A phenylalanine sits on a β-strand in the middle of this binding site, with other strands, a helix and several polar loops around it. The target is an RRM domain-containing protein from flowering plants (Mesangiospermae), possibly just one domain of it, and the binder is a 64-residue miniprotein.

Target sequence: MLLLYSVSSLVSQLDVKGFFESACGEVSRLRLLGDHVHSTRIAFVEFVMAESAIMALGCSGLIMGTLPVRVSPSKTPVRPPVPRPMMQ

Starting binder: MSLEEAIAIIRKNGGRVRVIIIPEAAIKKGLSKSEREYWERLLREDGIDEDDVRDVIKELMEEQ

Structure prediction before any mutation:
């Protein structure tokens, strides 16, 4: 039970991608930040079509699985998920 | 931010959004100081634009 709860509370890239593709349109890139220790996860999502991202604004306040989402525009390019050491 | 402002940003950025996924209890309570510091550091280390970092922290610290 506790392990299933922990897994259920963890949002995966597939969860985010599936949700937004089914509601809005094809996702070209996605980066999901955070971990299961913290209650919040933050994703940066790039859609193939800008119109899909505009539709995603309308998803703000909806529930993905059991968790509400807030959607806002981003000025940050989405990068492939790559571990980054602190070298800067 | 108004819807028109948000749309204008998206048209300029080519289709990028930021999604915050937060349990309802945490929304009502707000973000702890340690969690704020965690996200500030994580976002900056990931190379997130400072405007986005500021907006994320503001959203996480404010209950709506």
């Amino acid at each position: 039970m506790l392990l299933l709860y922990s897994v259920s509370s963890l949002v995966s890239q597939l969860d985010v991608k599936g949700f937004f593709e089914s509601a809005c349109g094809e996702v070209s890139r996605l980066r999901l930040l955070g971990d299961h220790v913290h209650s919040t996860r933050i994703a940066f999502v790039e859609f193939v079509m800008a119109e899909s991202a505009i539709m995603a604004l309308g998803c703000s306040g909806l529930i993905m699985g059991t968790l509400p989402v807030r959607v806002s525009p981003s000025k940050t390019p989405v990068r492939p998920p790559v571990p980054r050491p602190m070298m800067q | 931010m108004s819807l028109e402002e948000a749309i204008a940003i998206i048209r300029k950025n080519g289709g990028r959004v930021r999604v915050i996924i937060i349990p309802e209890a945490a929304i009502k309570k707000g973000l702890s100081k340690s969690e704020r510091e965690y996200w500030e550091r994580l976002l900056r280390e990931d190379g997130i634009d400072e405007d986005d970092v500021r907006d994320v922290i503001k959203e996480l610290m404010e209950e709506q």

That phenylalanine is target Phe44, and binder Arg18, Leu43 and Ile48 lie against it. The binder's strand, from Arg16 to Ile22, forms backbone hydrogen bonds with two target segments, Arg41 to Val45 and Pro68 to Ser74. Binder helix 1 covers target Ile54, Leu57 and Pro73, helix 3 follows the target loop around His38, and helix 4 reaches target Lys75 and Thr76.

Every structure and binding outcome here is computed, not measured. Each round mutates the baseline, meaning the best binder so far, and is judged against it.

## Round 1: Strand and helix 3

Together, V17I, R18L, I20R and D46E leave predicted binding about level, so the baseline stays. Binder Ile17 adds packing against target Phe20, Val45 and Phe47, and binder Arg20 against target Ile42 and Arg70. However, leucine at binder position 18 cannot keep the hydrogen bond to the target's Pro73 backbone, and binder Leu43 leaves target Phe44. Benefits and costs may cancel.

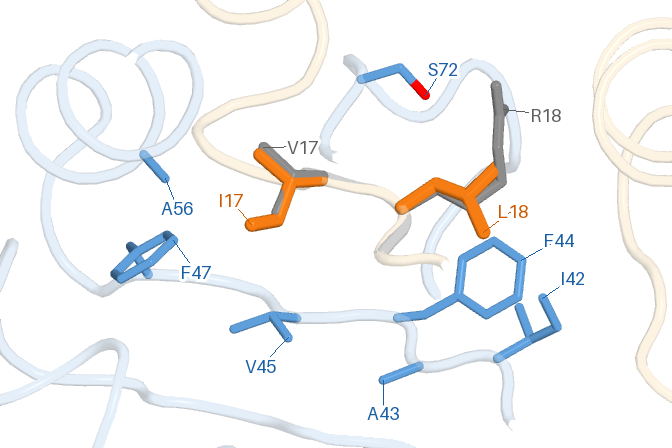
V17I and R18L, with old side chains in gray, new ones in orange, and target residues including Phe44, Val45 and Phe47 in blue. Each close-up shows one of several predicted models, with close polar atoms joined by dashes; the text goes by what most predictions agree on, which may be fewer bonds.

## Round 2: Position 18

R18K brings a predicted gain and enters the baseline. Like the arginine, the lysine rests on target Phe44 and bonds to the backbone of target Ser72 and Pro73, but it adds a further hydrogen bond to Ser72. Its compact charged tip may fit this polar spot better. New contacts elsewhere, including a salt bridge from binder Glu59 to target Arg70, could also contribute.

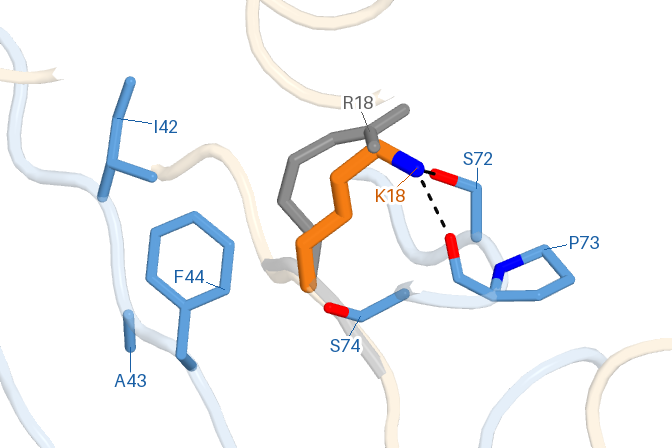
R18K beside target Phe44, Ser72 and Pro73.

## Round 3: Position 38

Y38F gives a predicted gain and is kept. The tyrosine lies against target His38, whereas the phenylalanine touches both His38 and Asp35. The discarded hydroxyl had no steady hydrogen bond to the target, so removing it plausibly lets the ring settle against this loop without taking a polar group away from water.

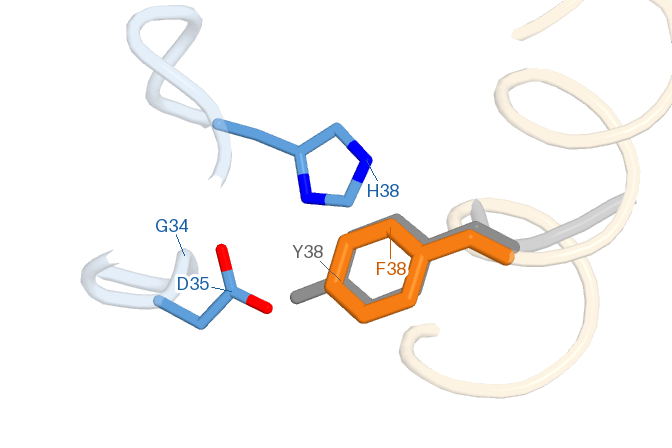
Y38F with target Gly34, Asp35 and His38.

## Round 4: Position 11

With R11N, predicted binding is essentially unchanged, and the arginine stays. Its long side chain leans on target Ile54, while the shorter asparagine only grazes target Ala50 and Ile54. This piece of packing apparently contributes little.

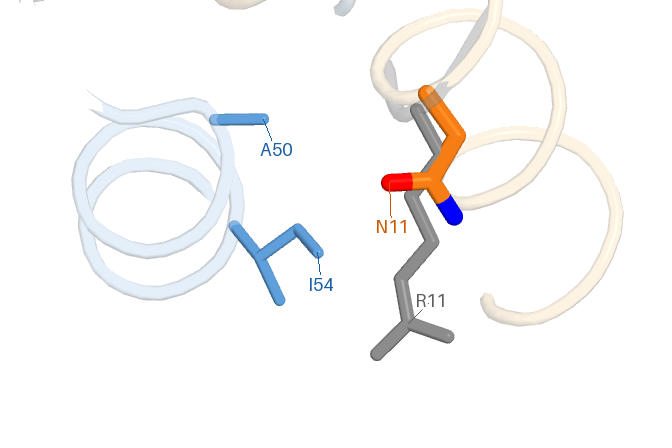
R11N near target Ala50 and Ile54.

## Round 5: Positions 14 and 52

Pairing G14V with D52S causes a large predicted loss, and both are dropped. Binder Asp52 hydrogen-bonds to target Ser74 and Thr76 and to the backbone of Lys75 and Thr76, and also touches target Phe44. Serine retains only a bond to Thr76, probably because a short hydroxyl side chain cannot organize the loop as a carboxylate does. Binder position 14 hardly meets the target either way, but replacing a loop glycine can strain the backbone, so either mutation could be responsible.

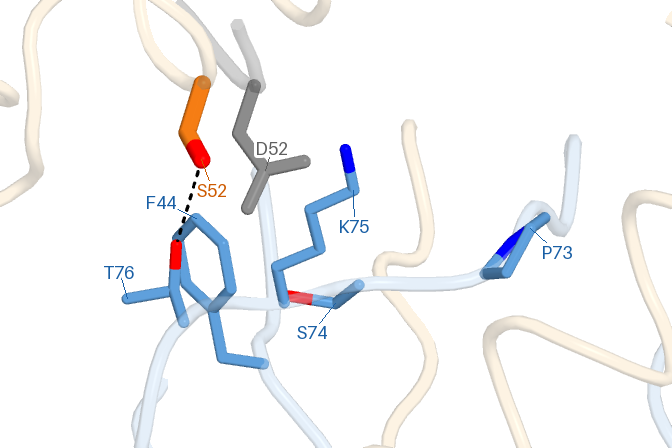
D52S with target Phe44, Ser74, Lys75 and Thr76.

## Round 6: Positions 18 and 33

K18R with K33E produces a predicted loss, leaving the baseline as it is. Binder position 33 has no lasting target contact before or after. Restoring arginine at binder position 18 removes the extra hydrogen bond to target Ser72, and binder Glu59 loses its salt bridge to target Arg70. This agrees with round 2, although the charge reversal may also matter.

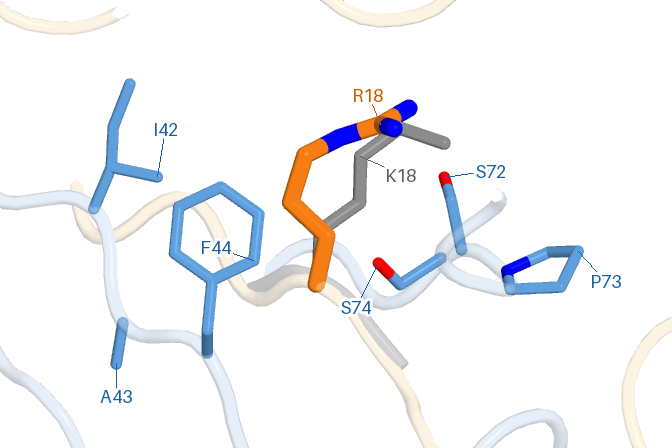
K18R among target Phe44, Ser72 and Pro73.

## Round 7: Position 17

V17T leads to a predicted loss and is set aside. Threonine resembles valine in shape, keeps the packing against target Ala53 and Val71, and even adds a hydrogen bond to the target's Val45 backbone. The surroundings are largely nonpolar, however, and burying a hydroxyl there probably costs more than the new bond repays.

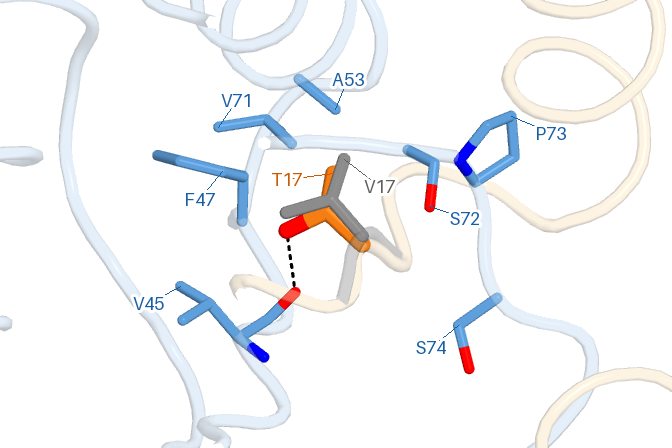
V17T among target Val45, Phe47, Ala53 and Val71.

## Round 8: Helices 3 and 4

The combination of F38L, L42Q, D52K and L60H ends in a large predicted loss and is discarded. Binder Lys52 merely brushes target Thr76 and Pro77, with none of the aspartate's hydrogen bonds. Binder Leu38 trades target His38 for Gly34, binder Gln42 gains bonds to target Arg31 and Gly34, and binder position 60 remains peripheral. Given round 5, losing the aspartate is the likeliest cause, but neither round isolates it.

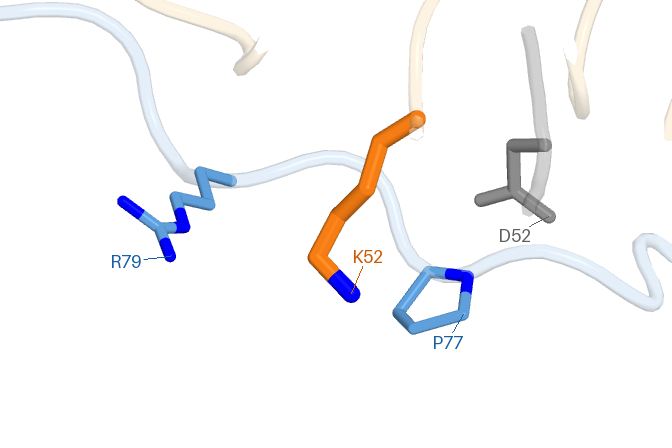
D52K, with the old binder laid onto the new pose, near target Pro77 and Arg79.

## Round 9: Positions 18 and 19

For K18R and V19F together, the result is a large predicted loss, and neither is kept. Binder Arg18 again lacks lysine's extra bond to target Ser72. Binder Phe19 keeps valine's contacts with target Phe20, Val69 and Val71 and adds Met64. More contact need not mean a better fit: the ring may crowd this hydrophobic pocket, compounding the arginine's cost.

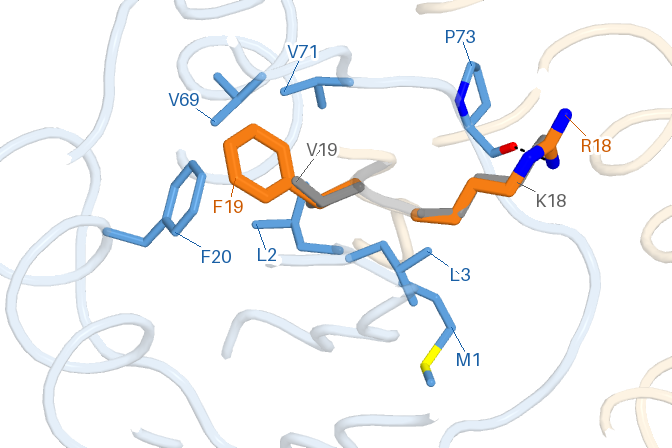
V19F and K18R with target Phe20, Val69, Val71 and Pro73.

## Round 10: Positions 21 and 22

I21L and I22M yield a predicted gain, and both join the baseline. Binder Leu21 holds its backbone bond to target Arg41 and its packing against target Met64 and Leu67, while exchanging Val11 for Val69. Binder Met22 gives up a backbone bond to target Pro68 and lies against target Thr40. Removing β-branched side chains may help the strand's end settle, though the two effects cannot be separated.

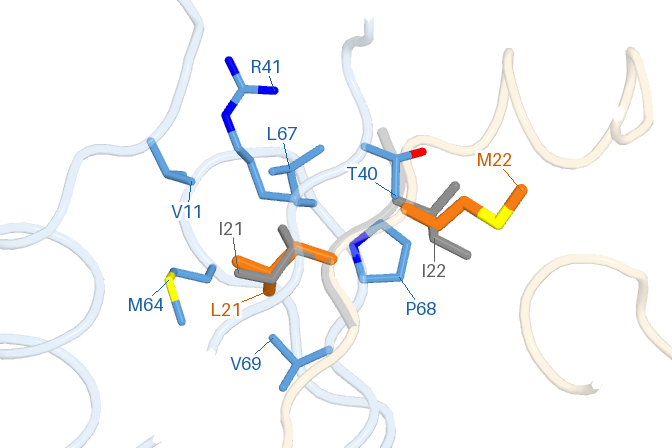
I21L and I22M with target Thr40, Arg41, Met64, Leu67 and Val69.

## Round 11: Position 38

F38M comes out as a predicted loss, so phenylalanine remains. Methionine still reaches target His38 but misses Asp35, as tyrosine did. Of these three residues, the flat, wholly nonpolar ring seems the best match for this target loop.

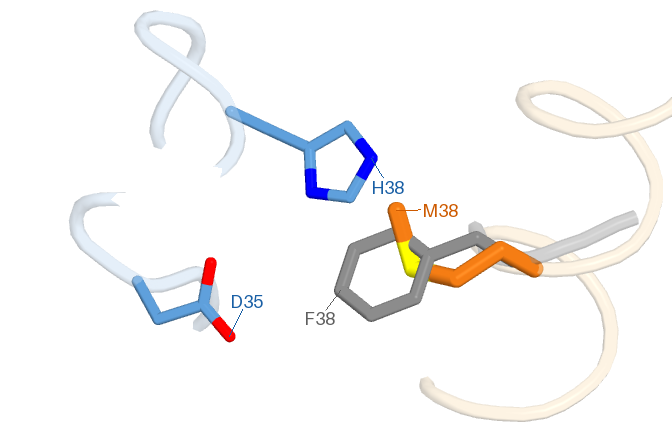
F38M beside target Asp35 and His38.

## Round 12: Position 23

P23F incurs a large predicted loss and is rejected. Proline sits against target Ser39, Thr40 and Leu67. Phenylalanine loses Thr40, reaches target Ser9 and adds a backbone bond to Ser39. Farther away, binder Phe38 parts from target Asp35 and binder Asn13 from target Ser74. The local contacts alone hardly explain so large a loss; proline's rigid ring may be shaping the turn out of the strand.

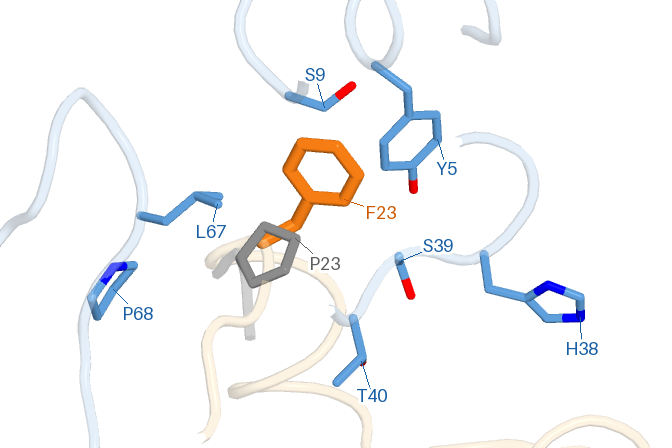
P23F with target Ser9, Ser39, Thr40 and Leu67.

## Round 13: Position 59

E59F makes no appreciable difference to predicted binding and is not adopted. The glutamate's salt bridge and hydrogen bond to target Arg70 give way to a ring resting on the same arginine. Either the packing compensates, or the salt bridge is worth little, as is common near solvent.

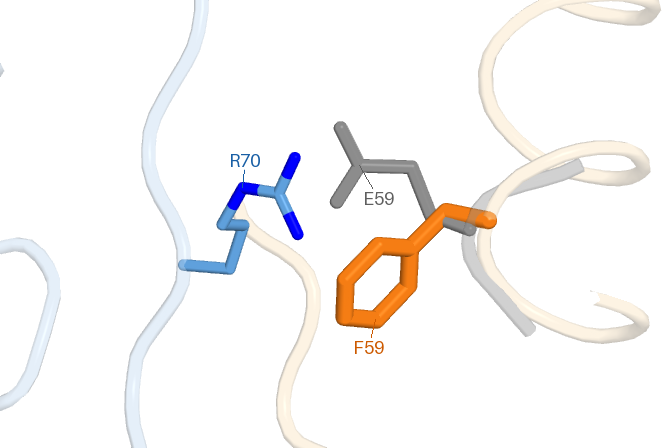
E59F next to target Arg70.

## Round 14: Positions 9 and 23

Combining I9L and P23N gives a predicted loss, and the baseline holds. Binder position 9 touches target Pro73 with either side chain. Binder Asn23 keeps target Ser39 but loses Thr40 and Leu67. Together with round 12, this points toward removal of the proline, without excluding an effect of the leucine.

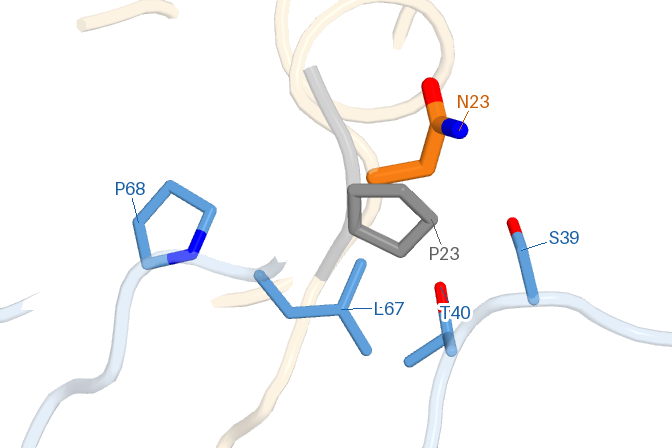
P23N near target Ser39, Thr40 and Leu67.

## Round 15: Positions 13 and 49

N13Y and D49S deliver a predicted gain and are carried forward. Binder Tyr13 replaces a hydrogen bond to the target's Ser74 backbone with packing against target Lys75. Binder Ser49 replaces packing against target Lys75 and Thr76 with a bond from its own backbone to Thr76. A salt bridge also forms between binder Arg16 and target Glu46. The pair may grip this target loop better, but their individual shares are unknown.

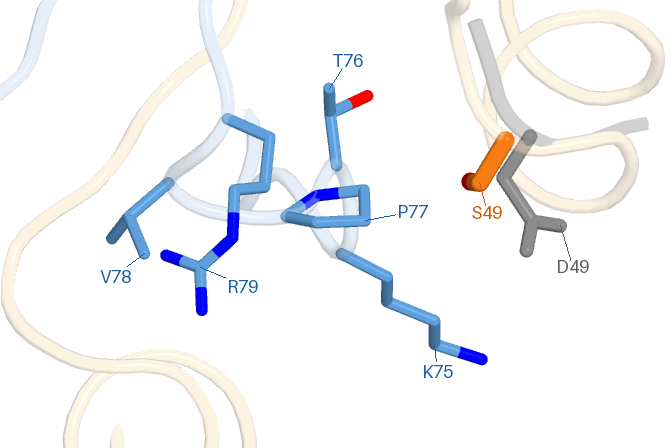
D49S alongside target Lys75, Thr76 and Pro77.

## Round 16: Across the helices

E4R, A26V, D46A and E59R together register a predicted gain and become part of the baseline. Binder position 4 has no steady target contact, and position 26 only skims target Ser39 and Thr40. Binder Ala46 stays against target Leu33, swapping a salt bridge with target Arg31 for a backbone hydrogen bond to it. Binder Arg59 settles against target Ser72, and binder Leu21 and Ile48 pick up target Val11 and Leu33, respectively. Closer packing may help, but the contacts single out no mutation.

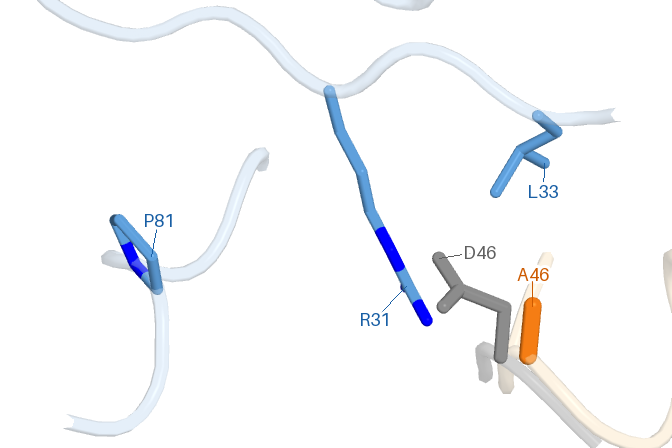
D46A with target Arg31 and Leu33.

## The resulting design

The best design overall comes from round 16 and shows a large predicted gain over the start, with a confidently modelled interface. It carries E4R, N13Y, R18K, I21L, I22M, A26V, Y38F, D46A, D49S and E59R.

Final binder: MSLREAIAIIRKYGGRVKVILMPEAVIKKGLSKSEREFWERLLREAGISEDDVRDVIKRLMEEQ

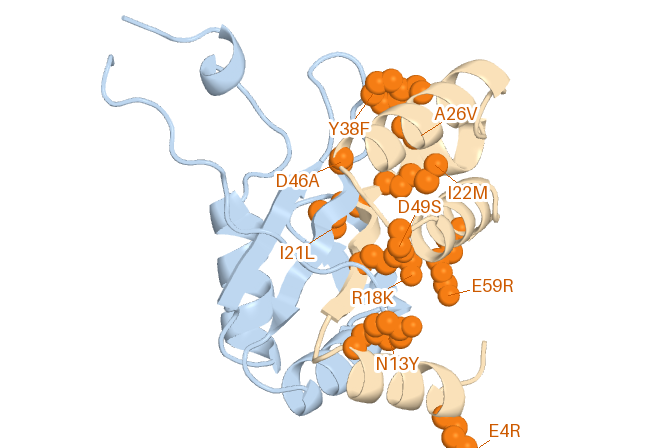
The whole final complex, with the target in pale blue, the binder in pale orange and side chains that differ from the start as orange spheres.

## What this target wants

The predictions favor a binder strand that pairs with both target segments and supplies moderately sized nonpolar side chains: Val17, Val19 and Leu21. At binder position 18 they prefer lysine to arginine, lying across target Phe44 and bonding to target Ser72. On the binder's helices, Ile10 and Trp39 provide broad packing, though neither is varied here.

Around that core, the favored binder has a plain aromatic ring at 38 for target Asp35 and His38, proline at 23, and aspartate at 52 to hydrogen-bond with the target loop from Ser74 to Thr76. Binder Tyr13 and Ser49 are favored as a pair along the same loop, while positions 11, 46 and 59 appear more tolerant.

The predictions argue against a polar side chain at binder position 17, methionine at 38, and replacing Pro23. On the evidence of combined mutations only, they also discourage a bulky ring at binder position 19 and giving up Asp52.